# Swapping side chains in a minibinder against universal stress protein

The target is universal stress protein from Photobacterium.

Target sequence: MKYKHVLLAVNFDANAEYLVMKAAQQARSHDALLSVIHIDPDFTELYEGVREFNPTAFDDSVHNESVREMAELLKEADYPIFKHIFYAGYVEDQIIKAIEEYDVDLLVFGHHESSWFHQLTMSSSEPLLRKMPCDLLFVRVEK

Starting minibinder: SEKLIRAIKKAVERKGGIPSYLQRFIKLFFAFLVREVKDEPNWKEILIDISTTYFKNLKKMFKKRGMYTPEVKKNLKELKEEIKEKILNAN

Co-folded model of the target and the binder:
Amino acid sequence: MKYKHVLLAVNFDANAEYLVMKAAQQARSHDALLSVIHIDPDFTELYEGVREFNPTAFDDSVHNESVREMAELLKEADYPIFKHIFYAGYVEDQIIKAIEEYDVDLLVFGHHESSWFHQLTMSSSEPLLRKMPCDLLFVRVEK
Amino acid sequence: SEKLIRAIKKAVERKGGIPSYLQRFIKLFFAFLVREVKDEPNWKEILIDISTTYFKNLKKMFKKRGMYTPEVKKNLKELKEEIKEKILNAN
């Protein structure tokens, strides 16, 4: 039984390069496709008090920076990256959407009590664990 | 949304500081504002006023939610100073 498509979920923090290495190890050992996803969470409440800016233009600016940061993160990867995926919104829902859209059979993400993934999964129902749309690999990280 | 605020609160309780994803977002927001207003007269003064009000309100939100720890105070001060420097040094 070999994985065919590994998906790595990352934020652009100090753990990102380590997580790319771990996901690439998994994809290599299974001769799998490796894709990387970043989700920009909805932070609308943090700028509601600032008047007269274009929120669509701001969303585009955030997206463009995420594209740049992903390219920088992956520029020295020594395993081929099949897709760079950028979604926005509720993190768990967007990951489930990507798993279904791209036929992902292994999701890789960093885990710690304070990790971005744990902190940004905002559903008390924990849809990833409840639905289990594919196998999950929790990579231990320090922060 | 209350779910995002709960996630931030958990991060502060575990590490004592503002999560890096939130700091990144705030930096991106002010970088965007610089680009939007750089052609206005006195735009640096205007953005420094906006940033002062923004951080005052953010501090109030952290206090109201029981999240204003010494590390959050340090993070807010450092982040505000970094943004102010970027505004002053922008073209």

All structures and binding changes here are computed predictions, not measurements.

## Step 1: G17A

The swap G17A leaves predicted binding about the same. This binder loop position makes no steady contact with the target as either glycine or alanine. The starting design remains the parent, the best design so far and the one on which the next swap is made.

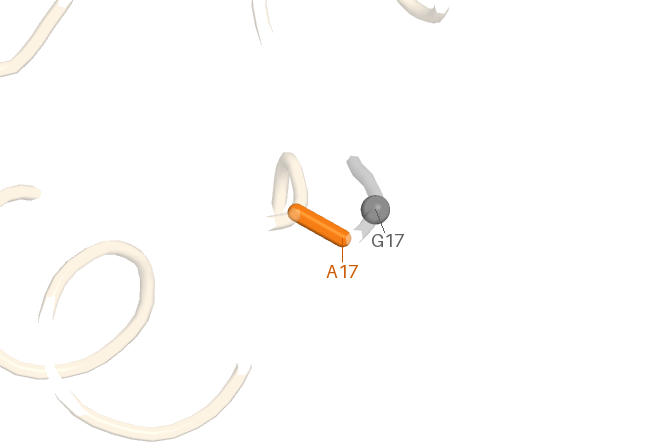
G17A, with the old residue in gray and the new in orange; target residues, blue in close-ups, are too distant to appear here. Here and below, any dashes link polar atoms that lie close in one sampled model; some don't hold up in repeat predictions, and the text doesn't count them.

## Step 2: L33Y

L33Y, in the binder's second helix, is predicted to strengthen binding greatly. The leucine touched only target F53, whereas the tyrosine lies against both V50 and F53, so the larger ring probably covers this hydrophobic stretch of target loop better.

The binder also shifts position. Its T53 gains contact with target V50, its Y54 rests against target L46, and its N57 hydrogen-bonds to the L46 backbone. Binder L4, K15 and F25 each lose a contact. The benefit may therefore come partly from the new arrangement. L33Y is carried forward.

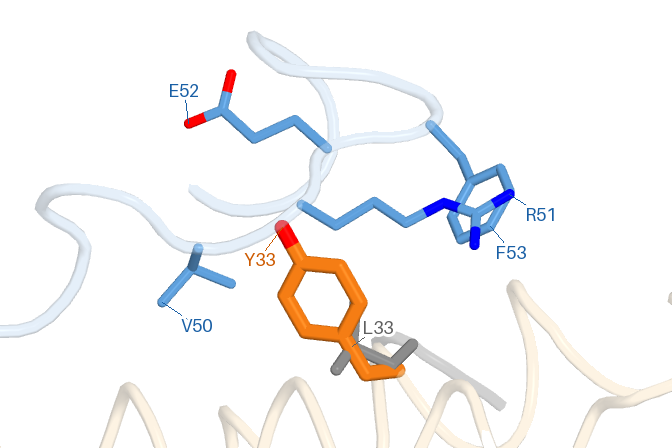
L33Y beside target V50, R51, E52 and F53.

## Step 3: F25H

Predicted binding strengthens with F25H. In the parent, this second-helix phenylalanine sits against target P41, F43 and V62. Histidine keeps F43, meets target L46, Y47 and F58, and forms a hydrogen bond to Y47. The site seems to suit a ring that can both pack and make polar contacts. This variant becomes the parent.

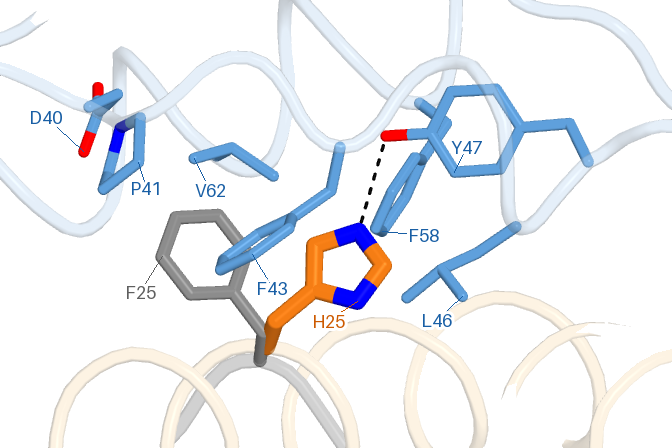
F25H among target P41, F43, L46, Y47, F58 and V62.

## Step 4: H25Y and M61Y

Together, H25Y and M61Y are predicted to strengthen binding. Binder Y25 trades the histidine's hydrogen bond to target Y47 for bonds to H38 and D40 on a target strand, while nestling against D40, P41, F43 and V62. Tyrosine's longer reach plausibly makes those bonds possible.

In the third helix, binder Y61 covers target F43, E45 and L46, just as the methionine did, and binder Y54 gains contact with target Y47. The contacts change more at position 25, but neither swap is tested alone, so the credit belongs to the pair. Both join L33Y in the new parent.

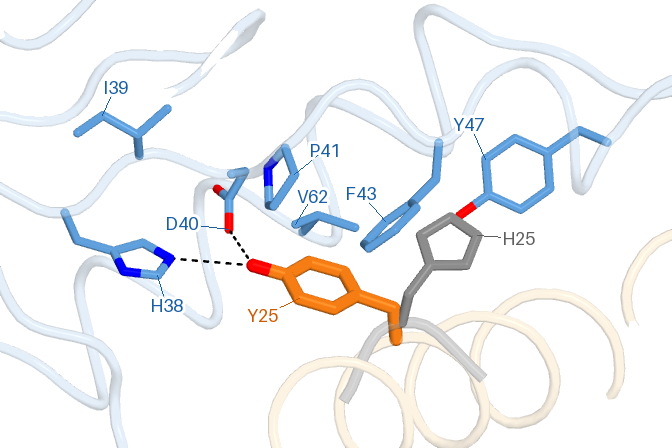
H25Y with target H38, D40, P41, F43, Y47 and V62.

## Step 5: I46V and K60I

Combining I46V and K60I makes little difference to predicted binding. Both lie in the binder's third helix. The shorter valine still leans on target R51, and position 60 has no stable partner before or after. Binder E40 comes near the like-charged target E52, with no evident net cost. The parent is kept.

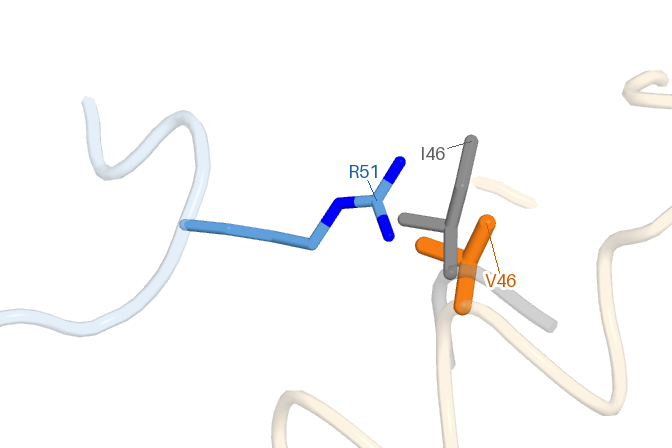
I46V next to target R51.

## Step 6: Y21F

With Y21F, binding is predicted to hold steady. The tyrosine in the binder's second helix touches target F43, and phenylalanine adds F117 and T121. Further contacts appear, including binder P19 with target W116 and binder Y61 with target L120. A longer list of contacts does not necessarily mean a better design, and the swap is not retained.

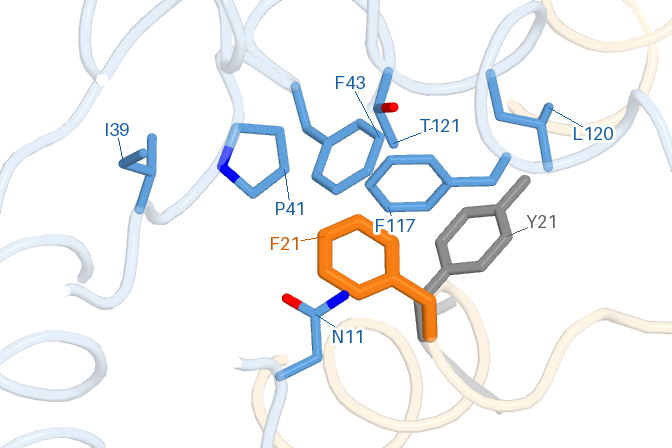
Y21F near target F43, F117, L120 and T121.

## Step 7: L22I

L22I is predicted neither to strengthen nor to weaken binding appreciably. Either isomer rests against target F43 from the second helix, although binder Y25 loses touch with target V62 after the swap. The exact branching at position 22 appears to matter little, and the parent stands.

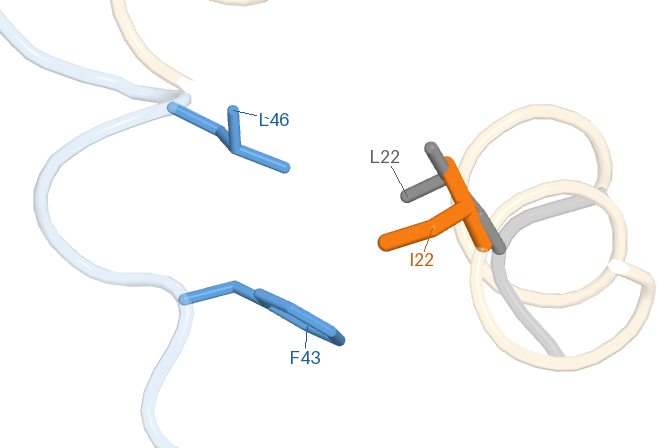
L22I alongside target F43 and L46.

## Step 8: T53L and N57V

The pair T53L and N57V sharply weakens predicted binding. In the binder's third helix, L53 meets target G49 and V50 as the threonine did. Binder V57 still touches target L46, but cannot make the asparagine's hydrogen bonds to the backbone of L46 and E48.

Binder I50 gains contact with target F53, while binder L22, Y33 and I46 each lose an interaction. A likely explanation is that the asparagine's amide holds the target loop against the helix, although this step cannot separate the two swaps. Both are discarded.

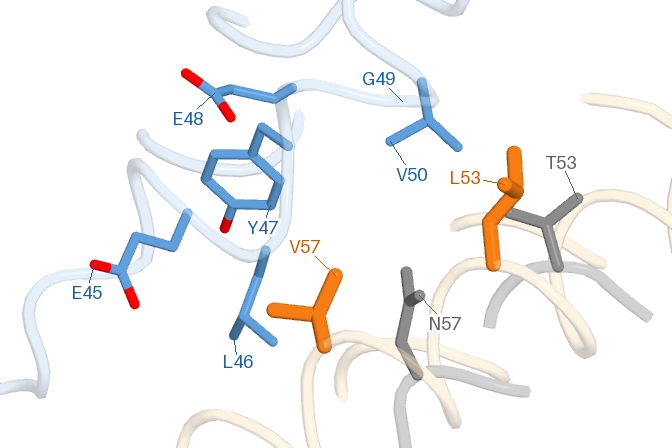
T53L and N57V along target residues E45 to V50.

## Step 9: R65H

Predicted binding is essentially unchanged by R65H. The third-helix arginine forms a salt bridge with target E45, which histidine only grazes. That bridge seems to contribute little, as is common when water competes for the charges. The parent keeps R65.

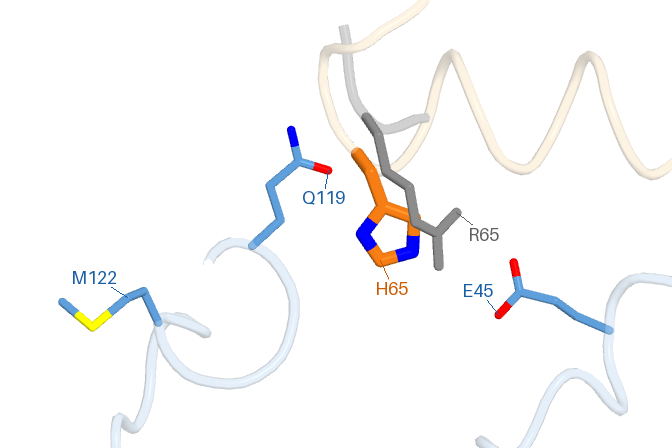
R65H with target E45, Q119 and M122.

## Step 10: S20Y and Y25Q

S20Y with Y25Q is predicted to weaken binding greatly. In the second helix, binder S20 hardly reaches target D13, whereas Y20 lies across N11, F12 and D13 and hydrogen-bonds to the F12 backbone.

Binder Q25 gives up the tyrosine's bonds to target H38 and D40. It bonds instead to the target P41 backbone, makes a backbone hydrogen bond with Y47, and touches F43 and F58. A flexible amide may be a poor substitute for a ring here, though the added bulk at position 20 could also be responsible. Neither swap is kept.

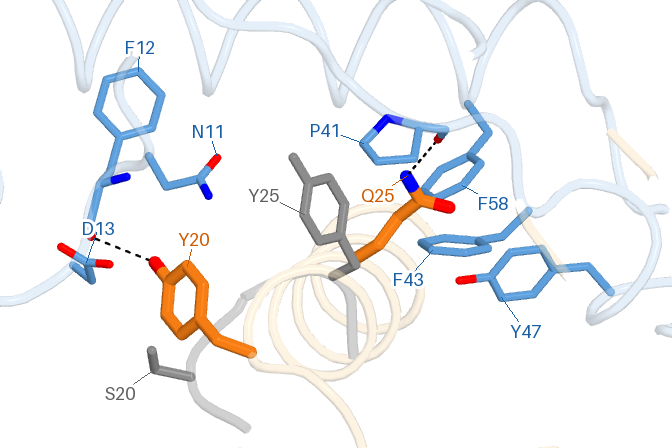
S20Y and Y25Q with target N11, F12, D13, P41, F43, Y47 and F58.

## Step 11: L28G and I50L

Binding is expected to weaken with L28G and I50L. Binder L28, in the second helix, fits against target V62 and E65, while glycine merely brushes F58. In the third helix, position 50 retains its contact with target V50. Binder Y33 loses its hydrogen bond to the target F53 backbone, and binder I46 parts from target R51.

Glycine removes packing surface and tends to destabilize helices, making it the likelier cause, but it is not tested alone. The parent stays.

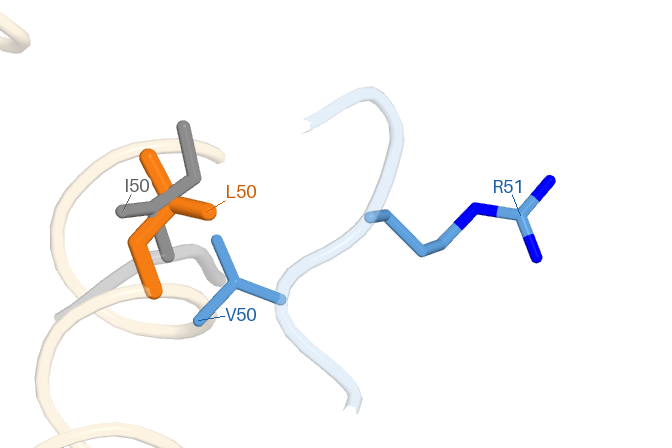
I50L beside target V50 and R51.

## Step 12: I46E

I46E brings a large drop in predicted binding. The third-helix isoleucine lies against target R51, and glutamate turns that contact into a salt bridge. The whole binder moves, however. Its K3 now meets target Y90 and D93, and its L4 meets F43, while its Y25 loses the bond to target H38 and its Y33 loses both packing and hydrogen bonding with target F53.

The new charge pair apparently cannot make up for disturbing these tyrosines, so a swap has to be judged across the whole interface. The parent keeps I46.

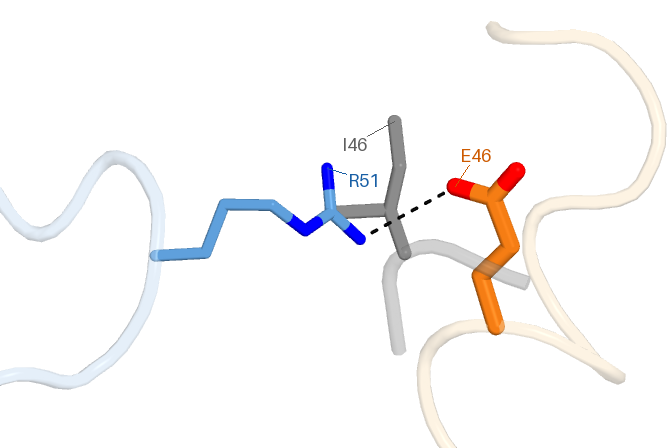
I46E and target R51.

## Step 13: K60E

K60E has no appreciable effect on predicted binding. Neither side chain engages the target steadily from this third-helix position, which probably explains why reversing the charge is tolerated. Binder Y33 picks up a hydrogen bond to the target E52 backbone without clear benefit, and the parent is unchanged.

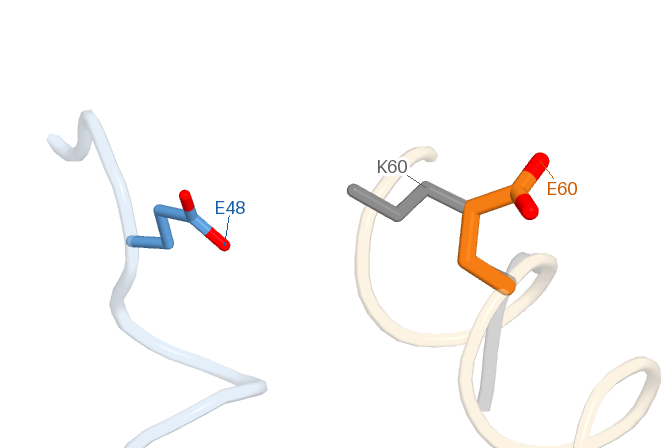
K60E near target E48.

## Step 14: S20N and R65A

After S20N and R65A, predicted binding stays about level. Binder position 20 loses its faint contact with target D13, and position 65 loses its salt bridge to target E45. Binder Y33 again bonds to the target E52 backbone. As in step 9, the salt bridge looks dispensable. The swaps are not carried forward.

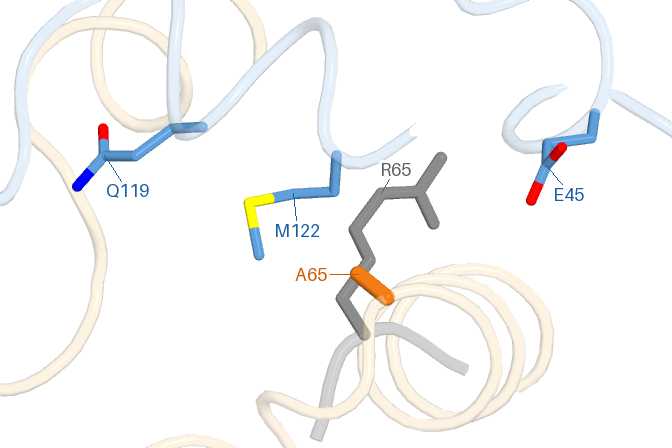
R65A with target E45, Q119 and M122.

## Step 15: N57I

On its own, N57I is predicted to weaken binding severely. Isoleucine preserves the contact with target L46 but loses the hydrogen bonds to the L46 and E48 backbone. Binder L22 also separates from target F43, binder T53 from target G49, and binder Y33 loses its bond to the target F53 backbone.

This isolates the position implicated in step 8. Both valine and isoleucine lack an amide, supporting the inference that those hydrogen bonds anchor the loop, although their shared β-branched shape may also fit poorly. N57 stays in the parent.

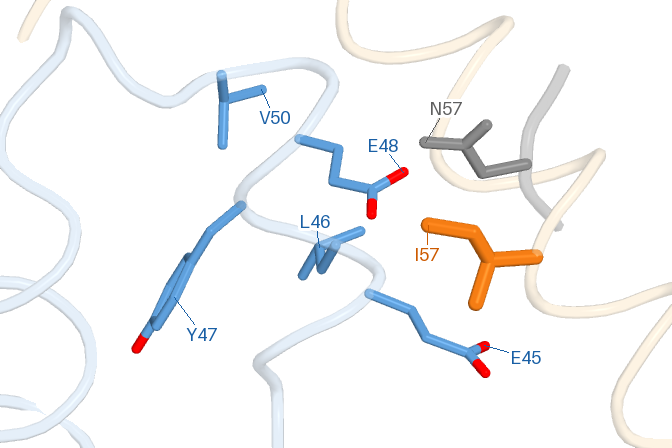
N57I against target E45, L46, Y47, E48 and V50.

## Step 16: R24V and D49N

R24V and D49N together weaken predicted binding. From the second helix, binder R24 forms salt bridges with target D40 and E69, hydrogen-bonds to S66 and rests on F12. Valine does none of this. Binder D49, in the third helix, has only a glancing contact with target R51 to lose. The arginine's network is thus the more probable source of the decline, though the pairing leaves this unproven. The parent is retained.

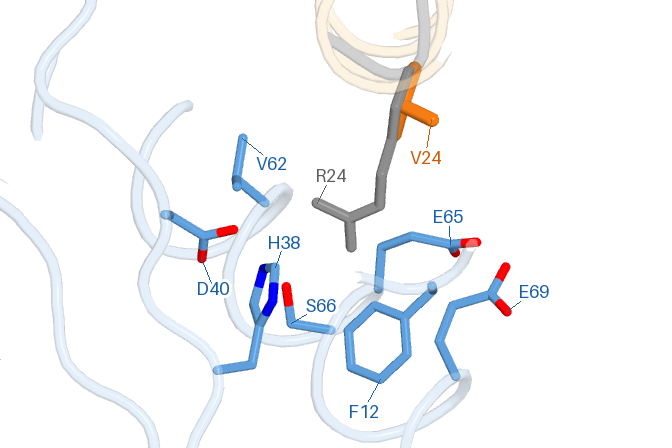
R24V with target F12, D40, S66 and E69.

## The resulting design

The best design is the parent from step 4. It carries L33Y, F25Y and M61Y relative to the start and is predicted to bind far more strongly, with a confidently modelled interface.

Final sequence: SEKLIRAIKKAVERKGGIPSYLQRYIKLFFAFYVREVKDEPNWKEILIDISTTYFKNLKKYFKKRGMYTPEVKKNLKELKEEIKEKILNAN

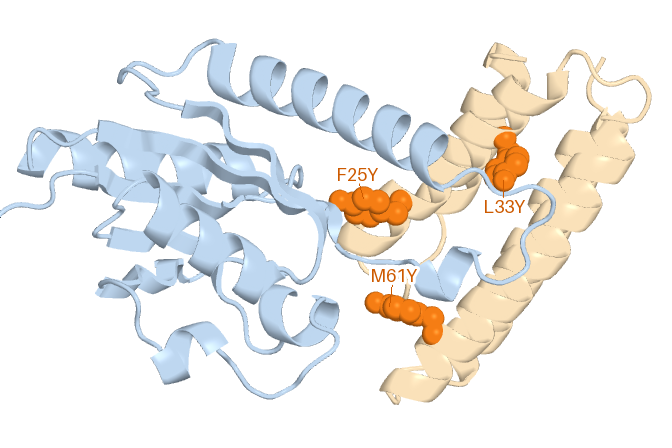
The final complex, with the target in pale blue, the binder in pale orange and the side chains of F25Y, L33Y and M61Y as orange spheres.

## What this target wants from a binder

The predictions favor an aromatic-rich second helix. Tyrosine at binder position 33 spans target V50 and F53. Position 25 favors a ring that can hydrogen-bond, with the best result coming from tyrosine, which reaches target H38 and D40, combined with binder Y61. Binder L28 and R24 appear worth keeping, one for packing and the other for the target's acidic D40 and E69. Binder F29 and F32 also line the interface, but are untested.

On the third helix, the predictions favor asparagine at 57 to bond with the backbone of target L46 and E48, and a hydrophobic residue at 46 against target R51. Binder positions 17, 21, 22, 60 and 65 tolerate the swaps tried without clear gain.

The clearest things to avoid are a branched hydrophobic residue at binder position 57 and glutamate at 46. Paired swaps also argue, less directly, against glutamine at 25, glycine at 28 and valine at 24.